The target was the ArnR1-like winged helix-turn-helix domain-containing protein from Paenibacillus.

Target sequence: MEYRGVSPGEKEDNYDDVLYSERTLSFLRSKLDDFAIAIFLKIVKENKDHRGFVKTRLEDYRSKRFYIDHAILILDAQGFIASNKDGTMNPYFLTDRGRQLLNLVINERNEQKKQALKRSDQ

Starting binder sequence: SSSSSSLSSSEVREMKRMLASLREQFEEIADRFEKEGSPDAIKLAKRAKRMFLRFASDIEDEMDQ

Co-folded model of the target and the binder:
């Protein structure tokens, strides 16, 4: 008998267990430019090191503040990342939908490498 | 252009153009979520709209400083 099932995966009043259909994921991807994908991948990298991504720790945050804030806003609103509600730093983490986006980006990059390899063989 | 504040005239114009483009993108995103029709997608649409409006208000306040 488990104690209430208060498991680490319990998600109150949120949508972290929602996954996007292929059509919705593709549509949302089309709204993300290369800069937004670059910011997304920095968040992935921090999360792999078990840390939240904090935008003000970027060396170029001051000079590119509005572009970085824009990228984070869209990624958050699209449901790919989320921040902790506690604290003044607002660290960001991937959601399950963010893992869907990561897989899509990995596939895109693998296709690009495959195309480049074909050209070098010709 | 003369600048005695934190933002130049060209920076304000660029920020306004960015906000207009962002507004259109958020409307399309919200419409897409509403067309998906699941209860969670509809919640995401409402959240996206509210987040944009708050962001836009904060940016407009900064441009007016």
């Amino acid at each position: 008998m488990e104690y209430r099932g208060v498991s680490p995966g319990e998600k109150e009043d949120n949508y972290d267990d929602v996954l996007y259909s292929e059509r919705t994921l593709s549509f949302l991807r089309s709204k993300l430019d290369d800069f937004a994908i670059a910011i997304f991948l920095k968040i992935v990298k921090e999360n792999k090191d078990h840390r939240g991504f904090v935008k003000t720790r970027l060396e170029d945050y001051r000079s590119k503040r509005f572009y970085i804030d824009h990228a984070i806003l869209i990624l958050d609103a699209q449901g790919f990342i989320a921040s902790n509600k506690d604290g003044t730093m607002n660290p960001y983490f991937l959601t399950d939908r963010g893992r869907q986006l990561l897989n899509l980006v990995i596939n895109e990059r693998n296709e690009q490498k495959k195309q480049a390899l074909k050209r070098s063989d010709q | 252009s003369s600048s005695s504040s934190s933002l130049s005239s060209s920076e304000v114009r660029e920020m306004k153009r960015m906000l207009a483009s962002l507004r259109e993108q958020f409307e399309e995103i919200a419409d897409r979520f509403e067309k998906e029709g699941s209860p969670d997608a509809i919640k995401l649409a409402k959240r996206a709209k509210r987040m944009f409006l708050r962001f836009a208000s904060d940016i407009e306040d900064e441009m007016d400083q």

All structures and binding changes described here were computed predictions, and none was measured.

The first candidate carried K43R in the binder's second helix. The starting design had no reliable binding pose, so no target contacts could be assigned to K43. Predicted affinity was essentially unchanged. Arginine preserved the positive charge and left the pose unresolved, and the substitution was not kept.

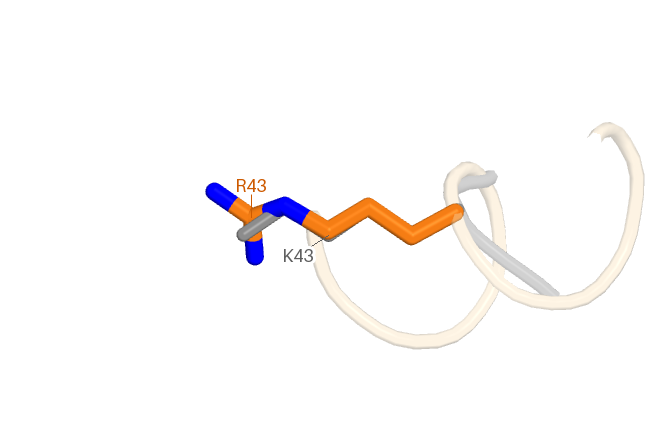
Binder substitution K43R, with the old side chain in gray and the new one in orange; target residues, blue in these close-ups, were too distant to be drawn. Here and below, any dashes link polar atoms that lie close in one sampled model; the text counts only contacts that most of the models share.

F33W enlarged an aromatic residue in the binder's first helix that likewise had no assignable partner. The substitution was expected to reduce affinity relative to the starting design. The placement of the binder remained uncertain, so no contact could account for the loss.

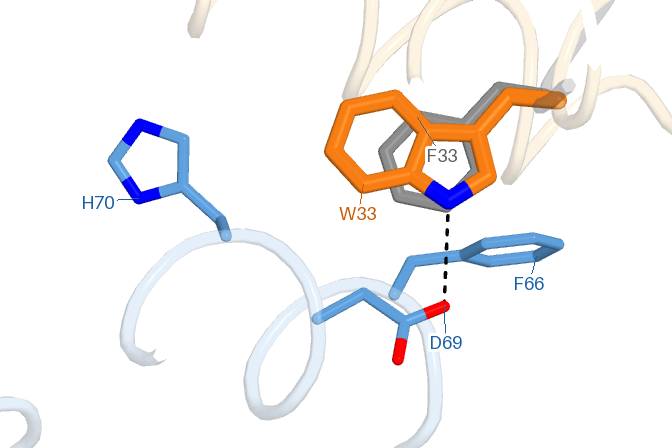
F33W near target F66, D69 and H70, with the old binder laid onto the new pose.

F26E replaced another first-helix phenylalanine of undetermined contacts with an acid. Predicted affinity decreased. No dependable pose emerged, although a charged group would generally be a poor substitute for a ring whose role might be nonpolar packing.

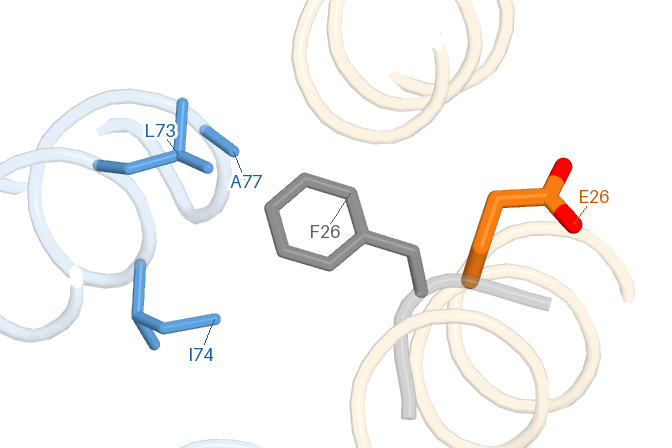
F26E with target L73, I74 and A77.

L22K put a positive charge one helical turn earlier, where the leucine's partners were also unknown. This candidate had lower predicted affinity than the starting design and no well-defined pose. The cost of placing a charge in nonpolar surroundings was one possible cause.

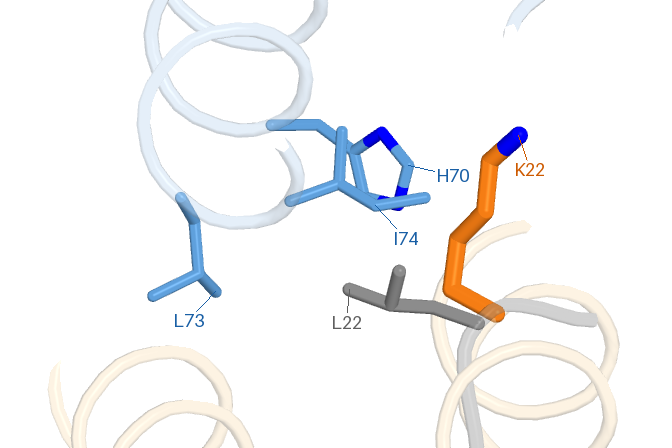
L22K with target H70, L73 and I74.

L22A instead shortened the same leucine to a methyl group. Predicted affinity stayed about level, and the pose stayed uncertain. Comparison with L22K suggested that adding lysine had mattered more than removing leucine. The starting design remained the best design so far.

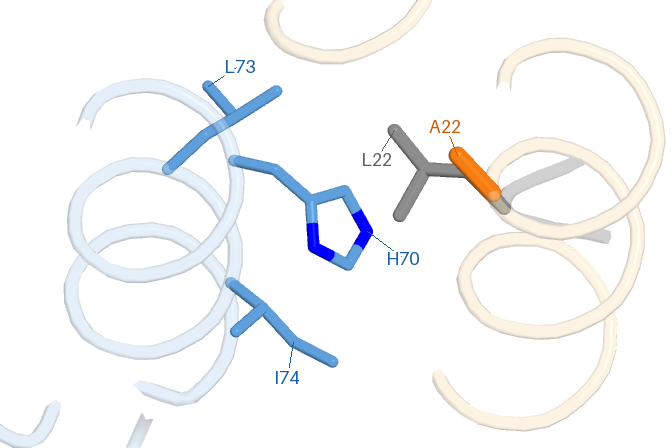
L22A with target H70, L73 and I74.

In the binder's second helix, A48E exchanged an alanine with no established contacts for a larger, charged residue. A decrease in affinity was predicted. Glutamate might have crowded the packing between the binder's helices, but there was no trustworthy complex in which to judge this.

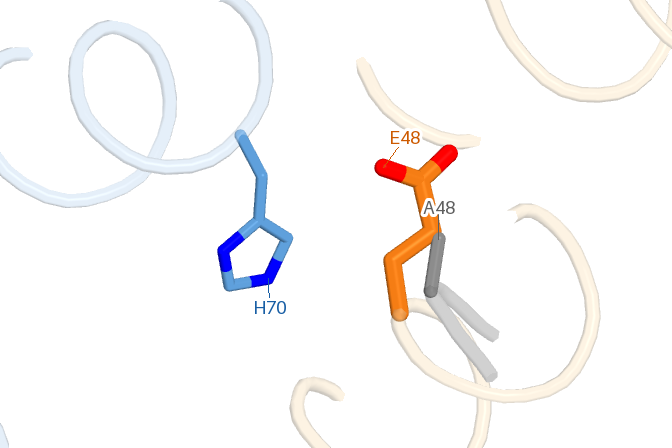
A48E near target H70, with the old binder laid onto the new pose.

E62W replaced a glutamate near the end of that helix, whose partners were undefined, with a bulky aromatic residue. It was expected to reduce affinity. With the binder still not reliably docked, the loss of charge could not be separated from the gain in size.

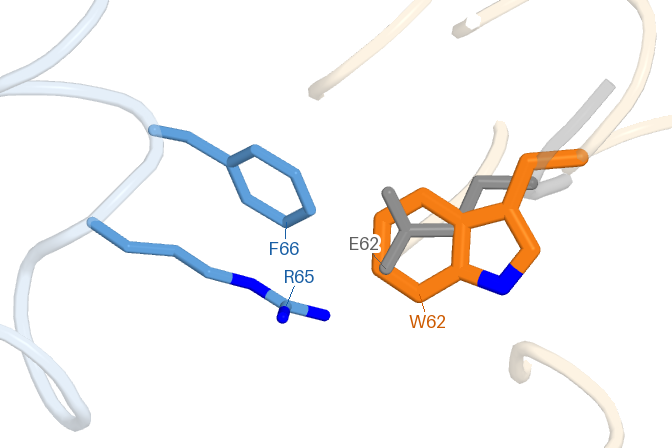
E62W with target R65 and F66.

E28Y made a similar exchange of acid for aromatic in the first helix, again at a residue without assignable contacts. Predicted affinity fell. The tyrosine produced no convincing pose, and the structure offered no explanation.

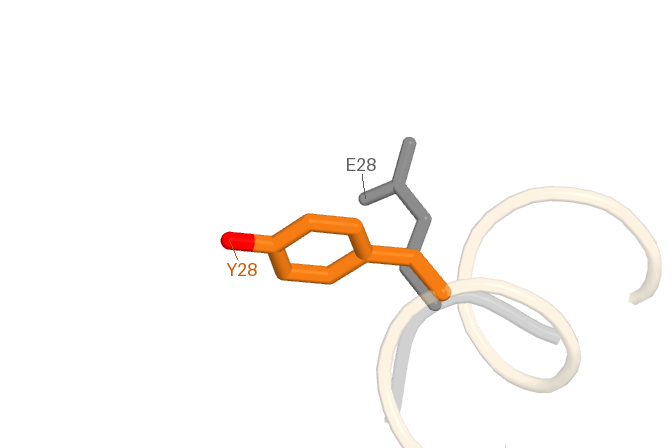
E28Y, with the old binder laid onto the new pose and no target residue close enough to be drawn.

E14D shortened a first-helix glutamate that had no known target partner. Little change in affinity was predicted, and the binding mode remained undefined. The substitution conserved the negative charge and was not carried forward.

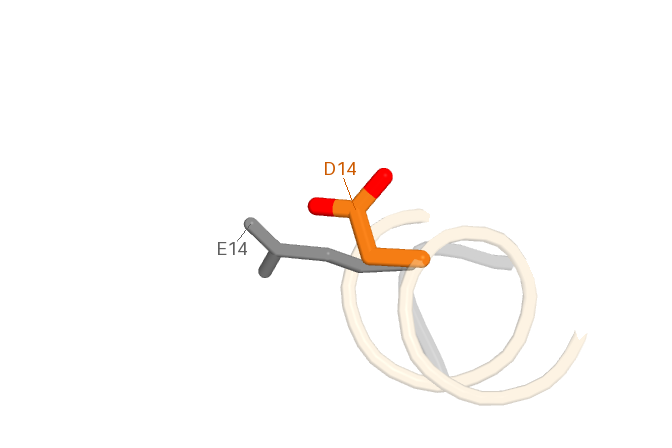
E14D, with the old binder laid onto the new pose and no target residue close enough to be drawn.

E28I placed a branched, nonpolar side chain at binder position 28, where the glutamate's contacts were still unknown. Predicted affinity decreased, with no settled pose. Because both tyrosine and isoleucine were unfavorable, the acid itself may have been useful there.

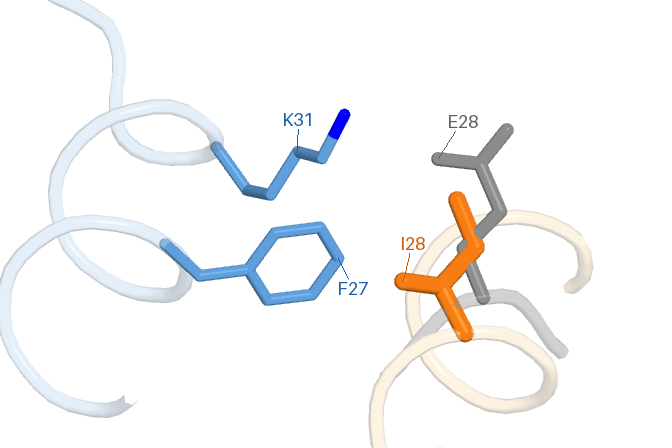
E28I with target F27 and K31.

E36L removed the charge from a glutamate late in the first helix, also without identifiable partners. Predicted affinity was comparable to that of the starting design. Leucine, which suits a helix well, brought no clearer pose and was not retained.

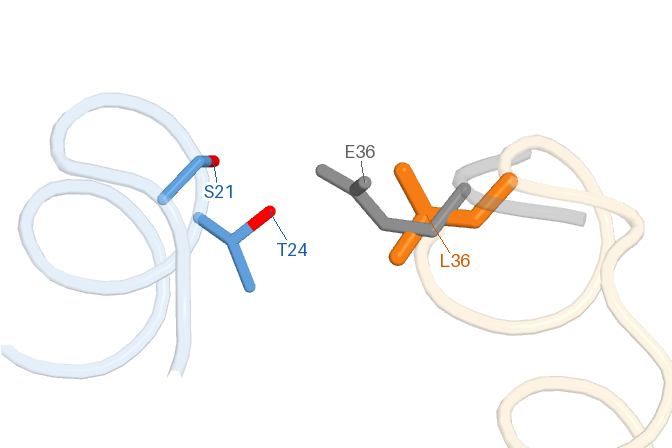
E36L with target S21 and T24.

F55L exchanged a second-helix phenylalanine of unresolved contacts for a smaller aliphatic residue. The substitution was expected to reduce affinity. The complex remained uncertain, but the decrease despite conserved hydrophobicity hinted that the ring's size or shape mattered.

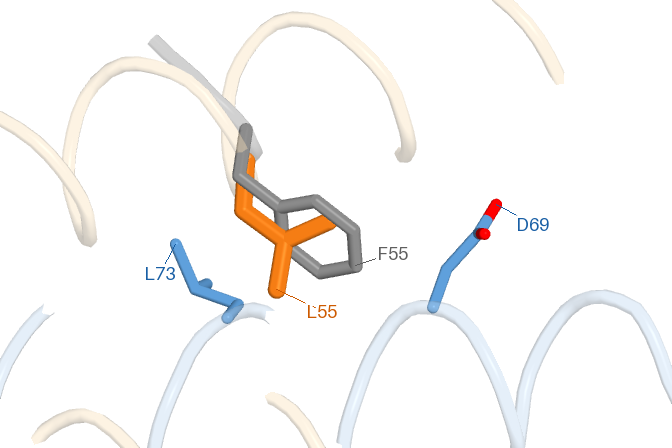
F55L with target D69 and L73.

R32F replaced a first-helix arginine, which had no assignable contacts, with an aromatic residue. Predicted affinity increased greatly. The binder now adopted a well-defined pose in which F32 packed against target R23, T24 and F27. The ring probably complemented this partly nonpolar patch, and removing a positive charge beside target R23 may also have helped. This candidate became the best design so far, and R32F was carried forward.

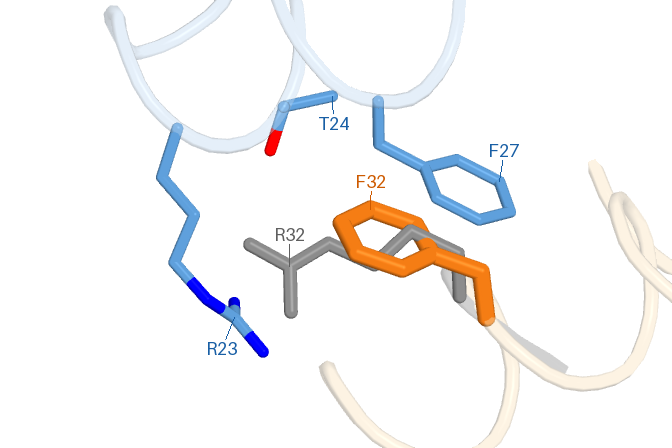
R32F with target R23, T24 and F27.

On that background, E62H replaced a binder glutamate that formed a salt bridge with target R65. Predicted affinity dropped sharply, and the binder no longer had a reliable pose. A largely neutral histidine could not reproduce the charge pair, which may have helped anchor the end of the second helix.

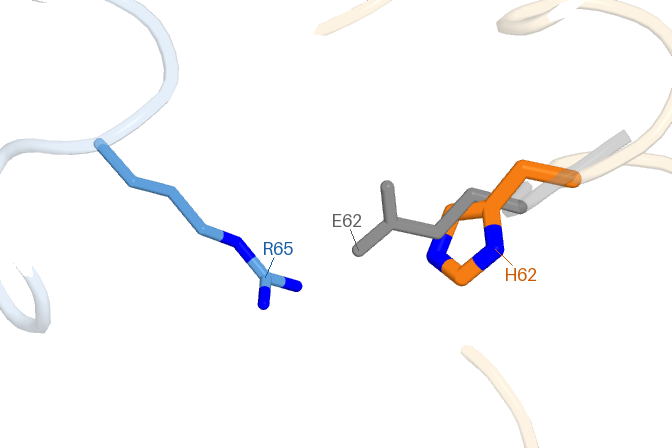
E62H with target R65.

E36P altered the binder glutamate that formed a salt bridge with target R23. It was expected to reduce affinity substantially, and the defined pose was lost. Proline removed the charge and, lacking a backbone amide hydrogen, may also have distorted the helix one turn from F32. The neutral result for E36L fitted a backbone effect, although it had been obtained before there was a stable pose to lose.

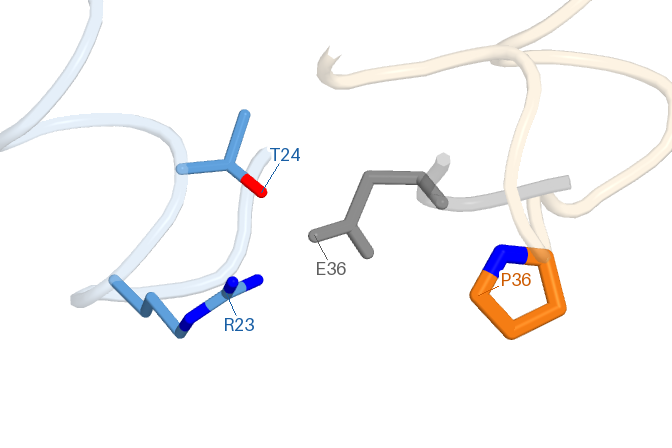
E36P with target R23 and T24.

E62R reversed the charge of the binder residue paired with target R65. Predicted affinity decreased relative to the best design so far. R62 lay close to the like charge of R65, while binder E36 gained a hydrogen bond to target T24. All the replacements tried at position 62 were unfavorable, consistent with a preference for an acid, but the contacts did not explain why arginine cost less than histidine. E62 was retained.

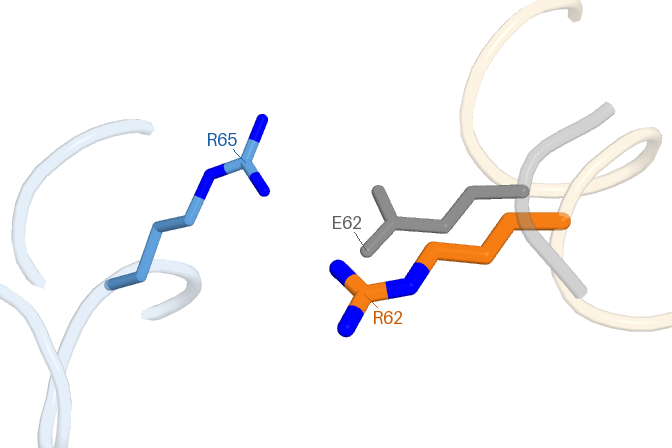
E62R with target R65.

F55Y added a hydroxyl group to the binder ring that packed against target F66, D69 and L73. A large increase in affinity was predicted. Y55 formed a hydrogen bond with target H70 and packed against H70 and L73. Elsewhere, binder M18 gained packing against H70, and binder F32 lost its packing against target R23. Tyrosine probably succeeded by keeping the ring that F55L had removed while supplying a polar partner for the histidine. R32F/F55Y became the best design so far.

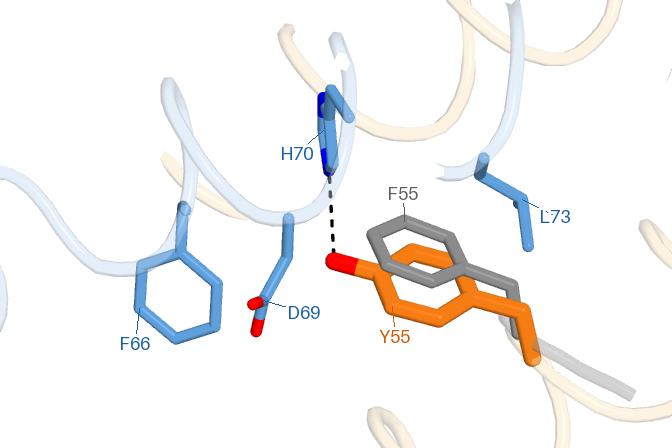
F55Y with target F66, D69, H70 and L73.

K43R was then made in R32F/F55Y, where the binder's lysine had no consistent contact with the target. Predicted affinity was effectively the same. R43 packed against target Y15 but also approached the positive charge of target R97, so attraction and repulsion may have cancelled. The lysine was kept.

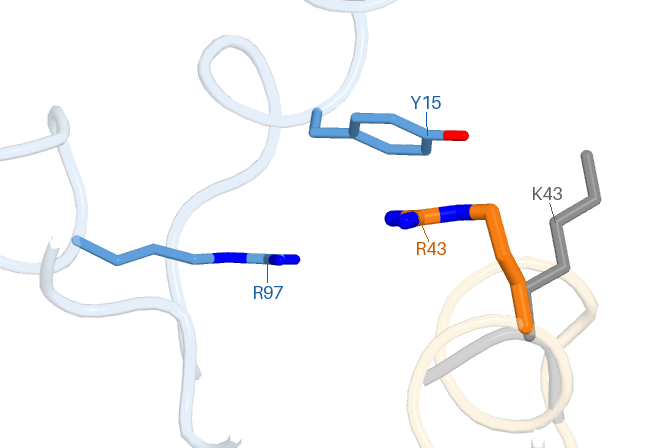
K43R with target Y15 and R97.

Q25W introduced a large aromatic residue in the first helix, where the glutamine only grazed target K31 and I74. Predicted affinity decreased steeply. W25 packed against target K31, I74 and Q78, but neighboring interactions were rearranged. Binder F26 lost its packing on target I74, binder I29 shifted from target Q78 to F27, and binder D40 exchanged its salt bridge with target R97 for contact with target V18. The indole was probably too bulky for this site and displaced interactions worth more than those it added. The substitution was discarded.

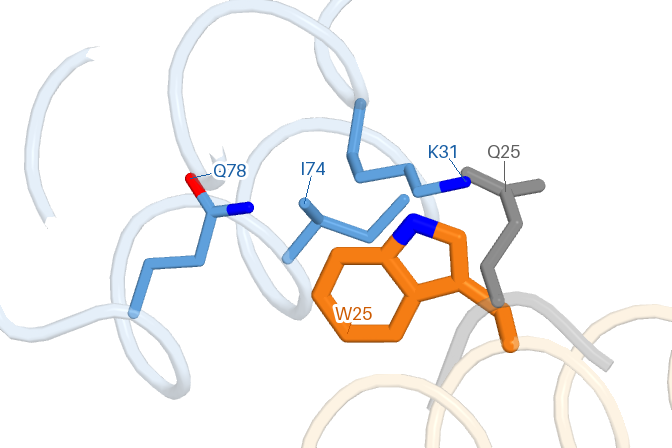
Q25W with target K31, I74 and Q78.

The best design overall was R32F/F55Y, with a confidently modelled interface and much higher predicted affinity than the starting design.

Final binder sequence: SSSSSSLSSSEVREMKRMLASLREQFEEIADFFEKEGSPDAIKLAKRAKRMFLRYASDIEDEMDQ

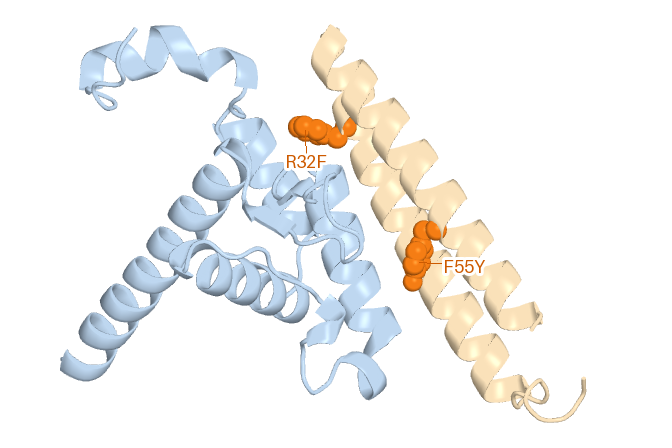
The final complex, with the target in pale blue, the binder in pale orange and the side chains that differ from the start as orange spheres.

For this target, the predictions favored a nonpolar face spread across both binder helices. Binder M15, M18, L22, F26, M51 and I59 together covered target F66, Y67, H70, L73, I74, D76 and A77. Binder I29 met target Q78, binder F33 met target Y20 and L28, and binder L44 also met Y20. The strongest preferences were for phenylalanine at binder position 32, against target T24 and F27, and for tyrosine at position 55, packing on target L73 and hydrogen bonding to H70.

Around this face, the modelled interface paired opposite charges: binder E28 with target K31, E36 with R23, D40 with R97, E62 with R65, and binder R47 with target D76, whose backbone it also hydrogen bonded. Of these pairs, the need for an acid at position 62 was best supported. The predictions argued against proline at binder position 36 and tryptophan at 25. On weaker evidence from candidates without a defined pose, they also disfavored lysine at 22, glutamate at 26 or 48, tyrosine or isoleucine at 28, tryptophan at 33 and leucine at 55.